# A nanobody at the surface of a GNAT family acetyltransferase

The target is a GNAT family acetyltransferase from Fusobacterium necrophorum, and the binder is a nanobody (VHH) of 126 residues.

Target sequence: MRLETKRLYLRNWTEEDAEALYHCAKNPKVGPMAGWPAHQNVKESLKIIQDLLLTPYTFALILKEKNEIIGNVSLNIEEENPSSAELGCWMDVPFWGQELGVEALQEIIRLGFEELKLKELWASHFEENQQSRRLQEKCGLRFRYKKENVDCPLIHAVKTKYFNYITREEWLKNERGIAK

Starting nanobody: QVQLQESGGGLVQAGGSLRLSCAASERLDSLKAMGWFRQGPGKEREFAAAIYIEIDNIYYADSVKGRFTISRDNDKNTVYLQMNSLKPDDTAVYYCAAATKERRRGIRHEELYDYWGQGTQVTVSS

A model of the two together, with the target as the first chain:
């Protein structure tokens, strides 16, 4: 599957992308804030692609200007509630602060509500992850609840997580411009 | 409930070809994914090829890439595995598998698939 925004192509990951994934995921400022450790080599990145990223709505973000992978955006439909999905987004540090995350997340939200006809989308962030909080707010997600003492074994930490959401009804209302 | 029936296995000389078929008891477009796994003598079962049905994304194990081709016929509710340039190392029981549920597992993992066929033997002689 392929999606396109003003500055980005979104396409499904392939195993040939392992070196590009490693280049982004080796930076310790990226993964740990989302609950996973920095990648240590290309072989680890290949295994992550094979085990976790070959899902239907998990996309490599390609910056058109450079034709290079700069991050990831995902929509994961809930197993026990298939009308709801979890959003994920991360991006390599050089591309922060350019609204590229907003652009990517807005497109995956459109996919979820417009094409997949989902009823609700949600995302979470660690309490200290203000960048992710602001990104989610800019995309229209609202706070629902927080959860304290969440065990994050992959990074050997206990975190407070915030959970934000948006409904299809809210999204459609905003797209019609009535709330603007 | 999905039932899967494999066919097309058999004995073939090295360098030969076989086509496996897997008929599903449900429409293919009601499934999330279908795939082929294989278990050689004394080995663990391993991924060979699979497809995400709705998005038509196809994946192959490195050991079969370029030699095997997965395809489907929606009218017959059937997925195929065309196996060319067969080697003795391709000798295995080949299992068809189907996924009907959303799961956070990649297509190469057995845990994605909730229905399995009985398997069909492929034997490649030198």
């Amino acid at each position: 599957m392929r999606l396109e925004t003003k500055r980005l192509y979104l396409r499904n990951w392939t195993e040939e992308d392992a070196e590009a994934l490693y280049h982004c995921a080796k930076n310790p400022k990226v993964g740990p804030m989302a609950g996973w450790p920095a990648h240590q080599n290309v072989k680890e990145s290949l295994k992550i692609i094979q085990d976790l990223l070959l899902t239907p709505y998990t996309f490599a973000l390609i910056l058109k200007e450079k034709n290079e992978i700069i991050g990831n955006v995902s929509l994961n439909i809930e197993e026990e509630n298939p009308s709801s999905a979890e959003l994920g987004c991360w991006m390599d540090v050089p591309f922060w602060g350019q609204e590229l995350g907003v652009e990517a997340l807005q497109e995956i939200i459109r996919l979820g509500f417009e094409e997949l006809k989902l009823k609700e989308l949600w995302a979470s962030h660690f309490e200290e992850n203000q960048q992710s909080r602001r990104l989610q707010e800019k995309c229209g997600l609202r706070f629902r609840y927080k959860k304290e003492n969440v065990d994050c074994p992959l990074i050997h930490a206990v975190k407070t997580k915030y959970f934000n959401y948006i409904t299809r009804e809210e999204w459609l209302k905003n797209e019609r411009g009535i709330a603007k | 409930q999905v039932q899967l029936q494999e066919s097309g296995g058999g004995l073939v000389q090295a360098g030969g070809s076989l086509r496996l078929s897997c008929a599903a008891s449900e429409r293919l477009d009601s499934l999330k994914a279908m795939g082929w796994f294989r278990q050689g003598p004394g080995k663990e079962r391993e991924f060979a090829a699979a497809i995400y049905i709705e998005i038509d994304n196809i994946y192959y194990a490195d050991s079969v890439k370029g030699r095997f081709t997965i395809s489907r016929d929606n009218d017959k509710n059937t997925v195929y595995l065309q196996m060319n340039s067969l080697k003795p190392d391709d000798t295995a029981v080949y299992y068809c598998a189907a996924a009907t549920k959303e799961r956070r597992r990649g297509i190469r993992h057995e845990e994605l698939y909730d229905y399995w066929g009985q398997g069909t033997q492929v034997t490649v002689s030198s």

Numbering is sequential along each chain and follows no antibody scheme. The site on the target combines a loop, L54 through Y57, with acidic surroundings: E15 and D51 in helices, E79 in another loop, and E86 in a strand. The nanobody's second binding loop, CDR2, lies against target L54, T55 and P56. Its third, CDR3, reaches target residues from E15 and D51 to I77, E79 and E86.

All structures and binding changes here come from a computational model, and none is measured. Each variant is built on the best design so far, called the baseline, and compared with it.

## R103Y

Tyrosine replaces R103 in CDR3, whose positive side chain forms a salt bridge with target E79. This likely makes the nanobody a far looser binder than the baseline, so arginine stays. The model cannot place the variant reliably, but the lost charge is a plausible cause, since tyrosine offers glutamate no ionic partner.

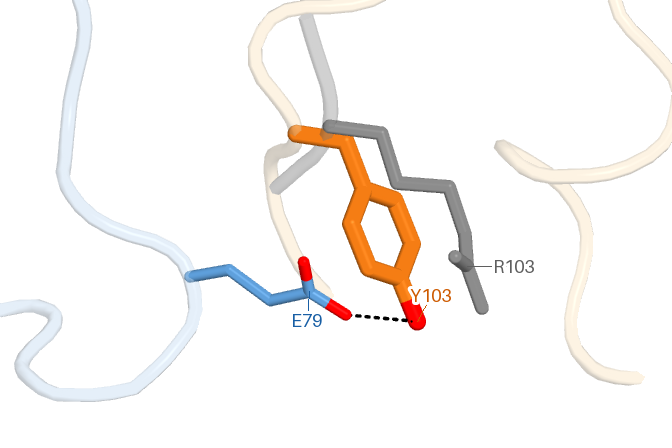
R103Y beside target E79, with the old side chain gray, the new one orange and the target blue. In every panel, a dashed line is a polar contact in that particular model; the text goes by what most predictions agree on, which may be fewer bonds.

## Y59S

Y59 in CDR2 rests against target L54 and here becomes serine. The computed comparison with the baseline is far worse, and the replacement is dropped. No dependable complex emerges. A small polar side chain probably cannot cover the leucine as an aromatic ring does.

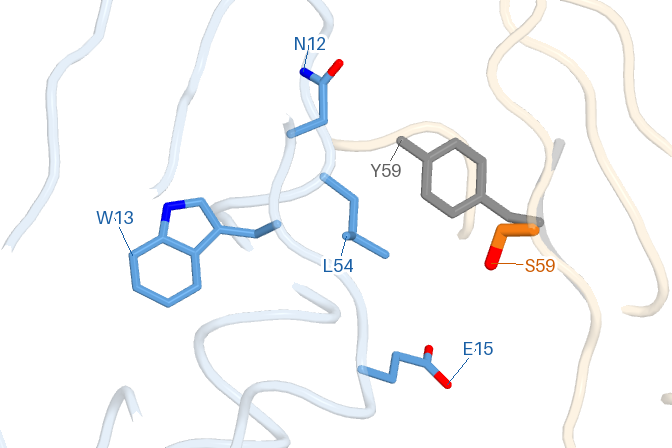
Y59S superimposed on the baseline pose, with target N12, W13, E15 and L54.

## I107Q

Glutamine takes the place of I107 in CDR3, which shares a backbone hydrogen bond with target L54. The variant's predicted affinity comes out far behind the baseline's, and isoleucine remains. The new contacts are uncertain. Glutamine has the same backbone groups, so the bond alone does not explain the result; the branched, nonpolar side chain may help position the loop.

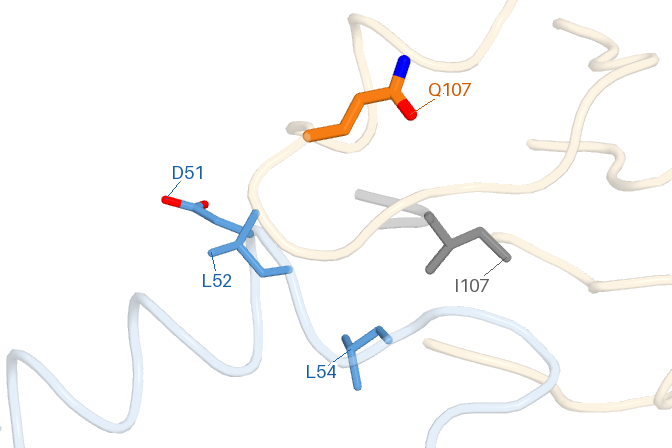
I107Q overlaid on the baseline pose, with target D51, L52 and L54.

## R108G

R108 in CDR3 pairs with target E15 and lies along target Q50 and L54. With glycine in its place, the nanobody is predicted to end up binding far worse, and the baseline stands. The variant finds no convincing placement. Removing the side chain presumably sacrifices its packing and makes the loop more flexible.

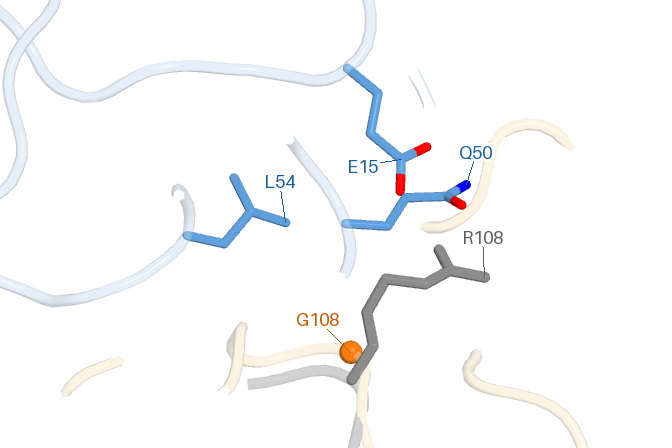
R108G with target E15, Q50 and L54.

## G106D

Aspartate replaces G106 in CDR3, whose backbone hydrogen-bonds to that of target D51. The model suggests that this greatly loosens binding, so glycine is kept. Without a trustworthy structure, two explanations remain open: the added side chain may crowd a close backbone approach, or its negative charge may repel target D51.

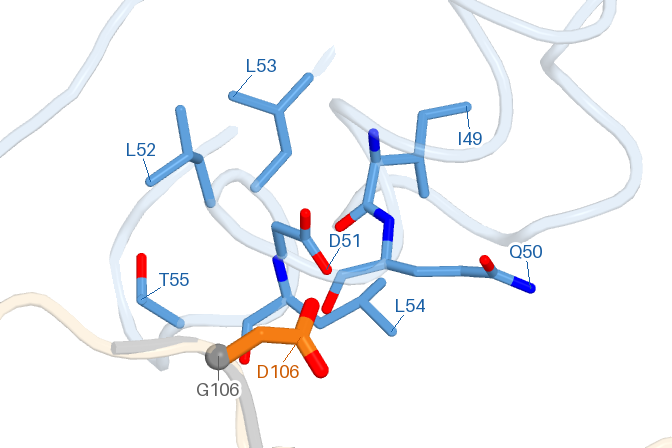
G106D set on the baseline pose, with target residues I49 through T55.

## R105G

R105 in CDR3, which only grazes target D51 and T55, becomes glycine. This probably impairs binding, and the replacement is not retained. Glycine makes the same marginal contacts, but the backbone bond between binder I107 and target L54 disappears. Position 105 may therefore act through the shape of the loop, which glycine would restrain poorly.

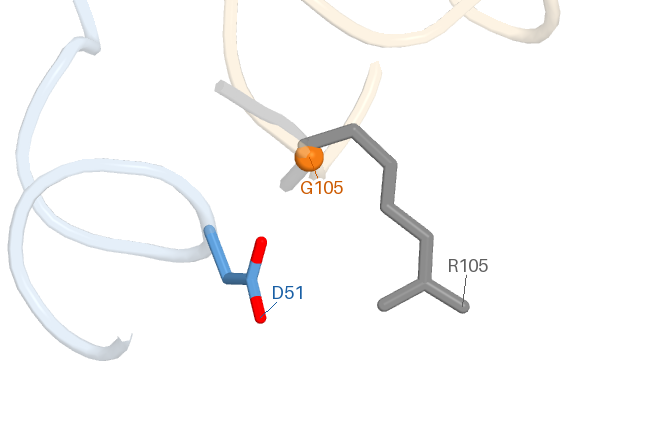
R105G beside target D51.

## Y59K

Lysine now replaces Y59, the CDR2 ring lying on target L54. The likely result is a far looser binder than the baseline, and tyrosine stays. The bound arrangement is unresolved. Since neither short serine nor long, charged lysine substitutes, the leucine seems to favor a broad, uncharged partner.

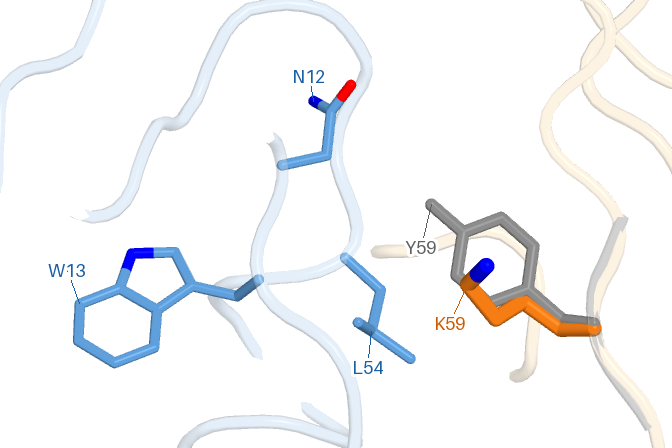
Y59K superimposed on the baseline pose, with target N12, W13 and L54.

## E102Y

E102 in CDR3 sits against target I77 and is exchanged for tyrosine. Against the baseline, the prediction is better, and E102Y is carried forward. Y102 keeps the contact with target I77 and adds target P56, while binder R103 gains packing against target E79. An aromatic ring plausibly suits proline and isoleucine better than a carboxylate does, and shedding a negative charge near an acidic loop may also help.

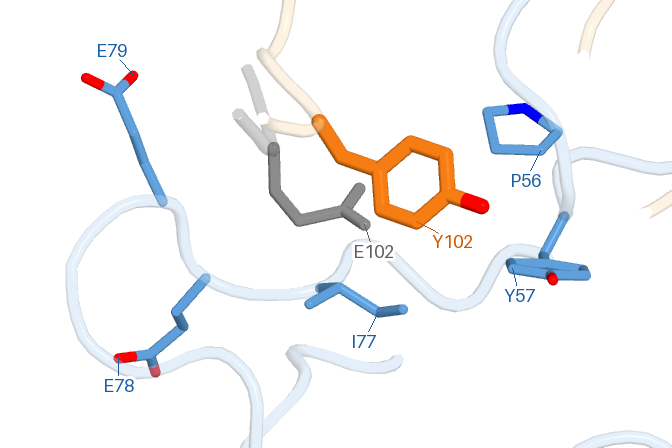
E102Y among target P56, Y57, I77, E78 and E79.

## Y52F

Y52 in CDR2 contacts target L54, T55 and P56 and hydrogen-bonds to the L54 backbone. Replacement with phenylalanine removes only its hydroxyl. Predicted affinity comes out about even with the baseline, which keeps tyrosine. The ring contacts survive, although the hydrogen bond goes, as does the packing of binder Y102 on target P56 and binder R103 on target E79. The hydroxyl appears to add little net benefit.

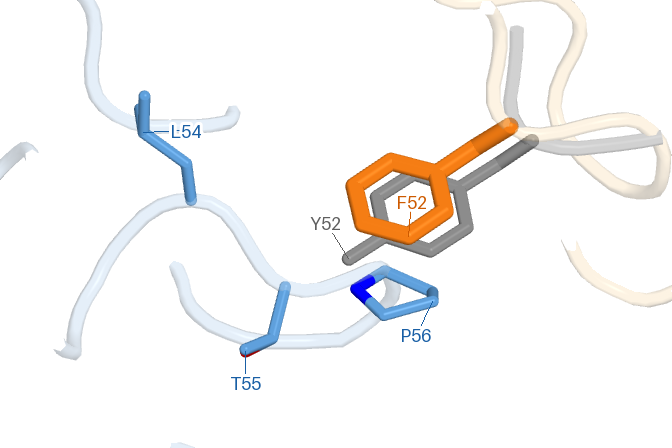
Y52F against target L54, T55 and P56.

## R108L

Leucine replaces R108 in CDR3, which touches target E15, Q50 and L54 and forms a salt bridge with the first. The nanobody ends up binding better in the model, and R108L joins E102Y in the baseline.

L108 gives up the salt bridge but still covers target Q50 and L54. Nearby, binder R105 gains a salt bridge to target D51, and binder H109 a hydrogen bond to the target Q50 backbone. Binder G106 and I107 lose their backbone bonds to the target, and binder R104 its packing on target N76. Read alongside R108G, this suggests that nonpolar bulk matters more than charge at 108, though the wider rearrangement may contribute.

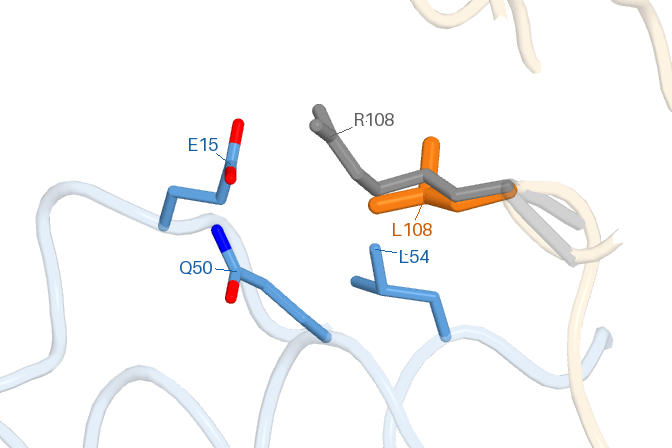
R108L with target E15, Q50 and L54.

## H109P

H109 in CDR3 leans on target D51 and hydrogen-bonds to both it and the target Q50 backbone. The replacement is proline. Modeling suggests a large loss of binding relative to the baseline, so histidine remains. No reliable geometry is available, but proline cannot donate hydrogen bonds, and its ring may also distort the loop.

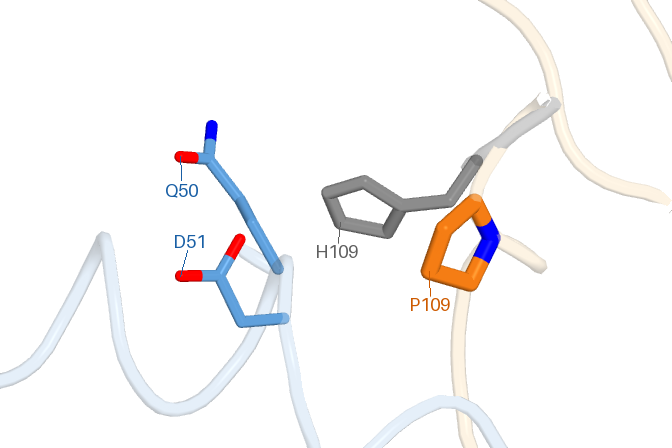
H109P overlaid on the baseline pose, with target Q50 and D51.

## R105H

Binder R105, now paired with target D51, becomes histidine. This probably impairs binding severely, and the baseline is unchanged. The model settles on no credible complex. Mostly neutral histidine would forfeit the salt bridge, and its polar ring may fit this part of the loop too poorly to offer anything in return.

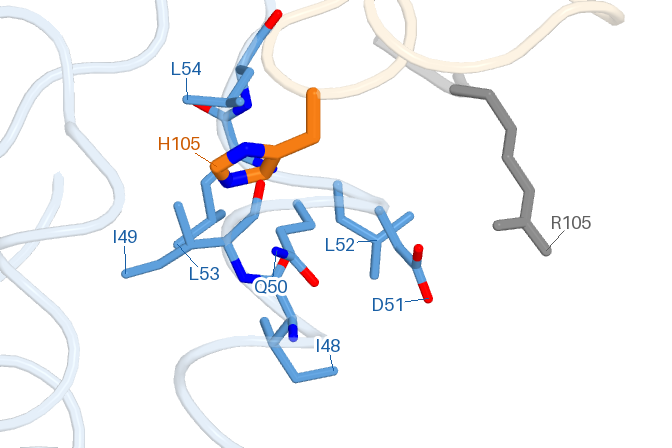
R105H set on the baseline pose, with target residues I48 through L54.

## Y102M

Methionine replaces Y102 in CDR3, which rests on target P56 and I77. This likely gives a looser binder than the baseline, so tyrosine is retained. M102 reaches both residues. Binder I107 regains its backbone bond to target L54, while binder H109 loses its bond to target Q50. These contacts do not clearly explain the decline; a rigid ring may simply fit better than a flexible chain.

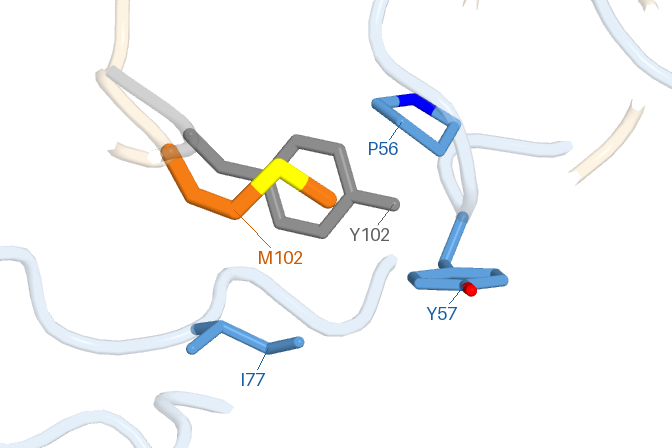
Y102M with target P56, Y57 and I77.

## R105I

Isoleucine takes the place of R105, the CDR3 partner in the salt bridge to target D51. The computed comparison favors this variant over the baseline, and R105I is adopted. I105 only brushes target D51 and T55, yet binder G106 and I107 recover their backbone bonds to target D51 and L54. Binder R104 again meets target N76, while binder H109 loses its bond to target Q50.

Isoleucine branches close to the backbone and may hold the loop in a favorable shape, as glycine and histidine apparently do not. That could outweigh the lost salt bridge.

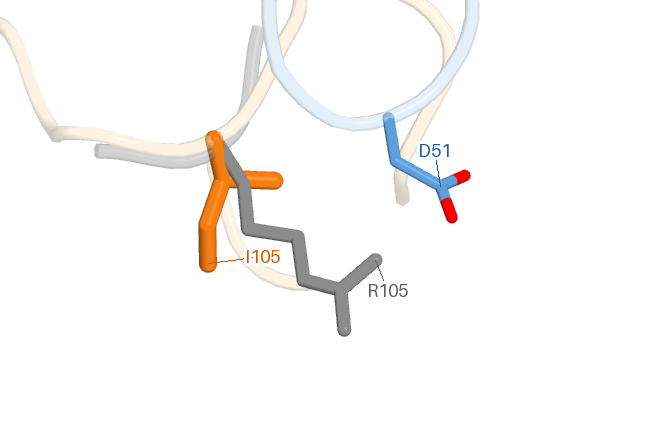
R105I beside target D51.

## R104Q

R104 in CDR3 lies against target N76 and forms a salt bridge with target E86. With glutamine here, predicted affinity comes out behind the baseline, and arginine stays. Q104 makes only glancing contact with target L52 and N76, and a salt bridge from binder K101 to target E80 also disappears. The shorter, neutral side chain probably anchors the loop less well on this acidic patch.

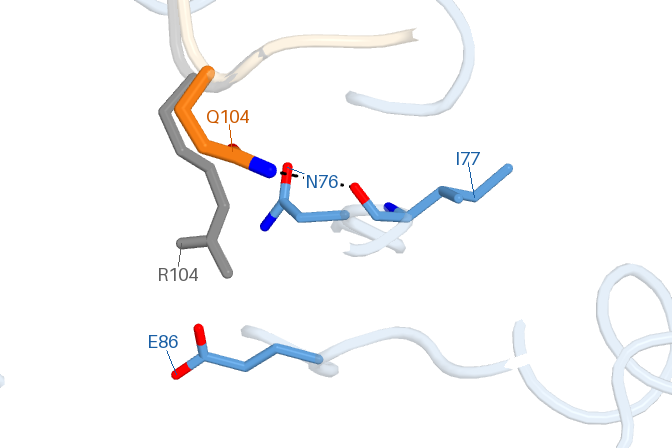
R104Q with target N76, I77 and E86.

## E102Y/R105I/R108L

The best design overall carries E102Y/R105I/R108L, all in CDR3. It is predicted to bind far better than the starting nanobody, and its interface is modeled with confidence.

Final nanobody: QVQLQESGGGLVQAGGSLRLSCAASERLDSLKAMGWFRQGPGKEREFAAAIYIEIDNIYYADSVKGRFTISRDNDKNTVYLQMNSLKPDDTAVYYCAAATKYRRIGILHEELYDYWGQGTQVTVSS

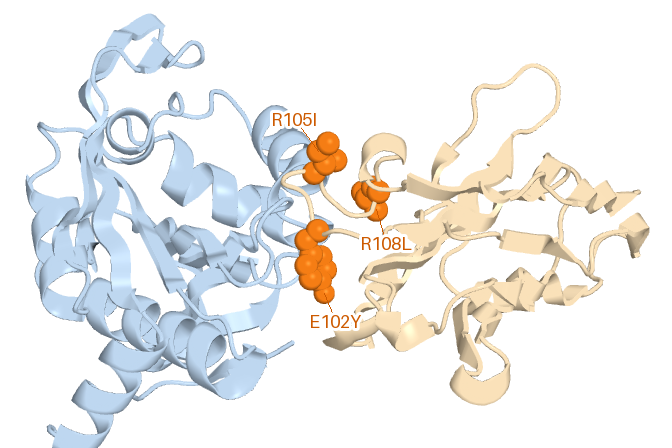
The whole final complex, with the target pale blue, the binder pale orange and the E102Y/R105I/R108L side chains as orange spheres.

## What this target wants from a binder

The predictions favor aromatic and aliphatic cover over target L54, P56 and I77. On the binder, that means tyrosine at 59 and 102, tyrosine or phenylalanine at 52, and leucine at 108. They favor positive charge selectively: binder R103 and R104 pair with target E79 and E86, whereas positions 105 and 108 do better with isoleucine and leucine than with salt-bridging arginines.

The favored CDR3 also presents its backbone to the target. Binder G106 and I107 bond to target D51 and L54, apparently supported by binder I105, while binder H109 adds a hydrogen bond to target D51.

In the binder, the predictions argue against serine or lysine at 59, glutamate or methionine at 102, and the neutral replacements tried at 103 and 104. They also disfavor changes likely to unsettle CDR3: glycine at 105 or 108, histidine at 105, aspartate at 106, glutamine at 107 and proline at 109.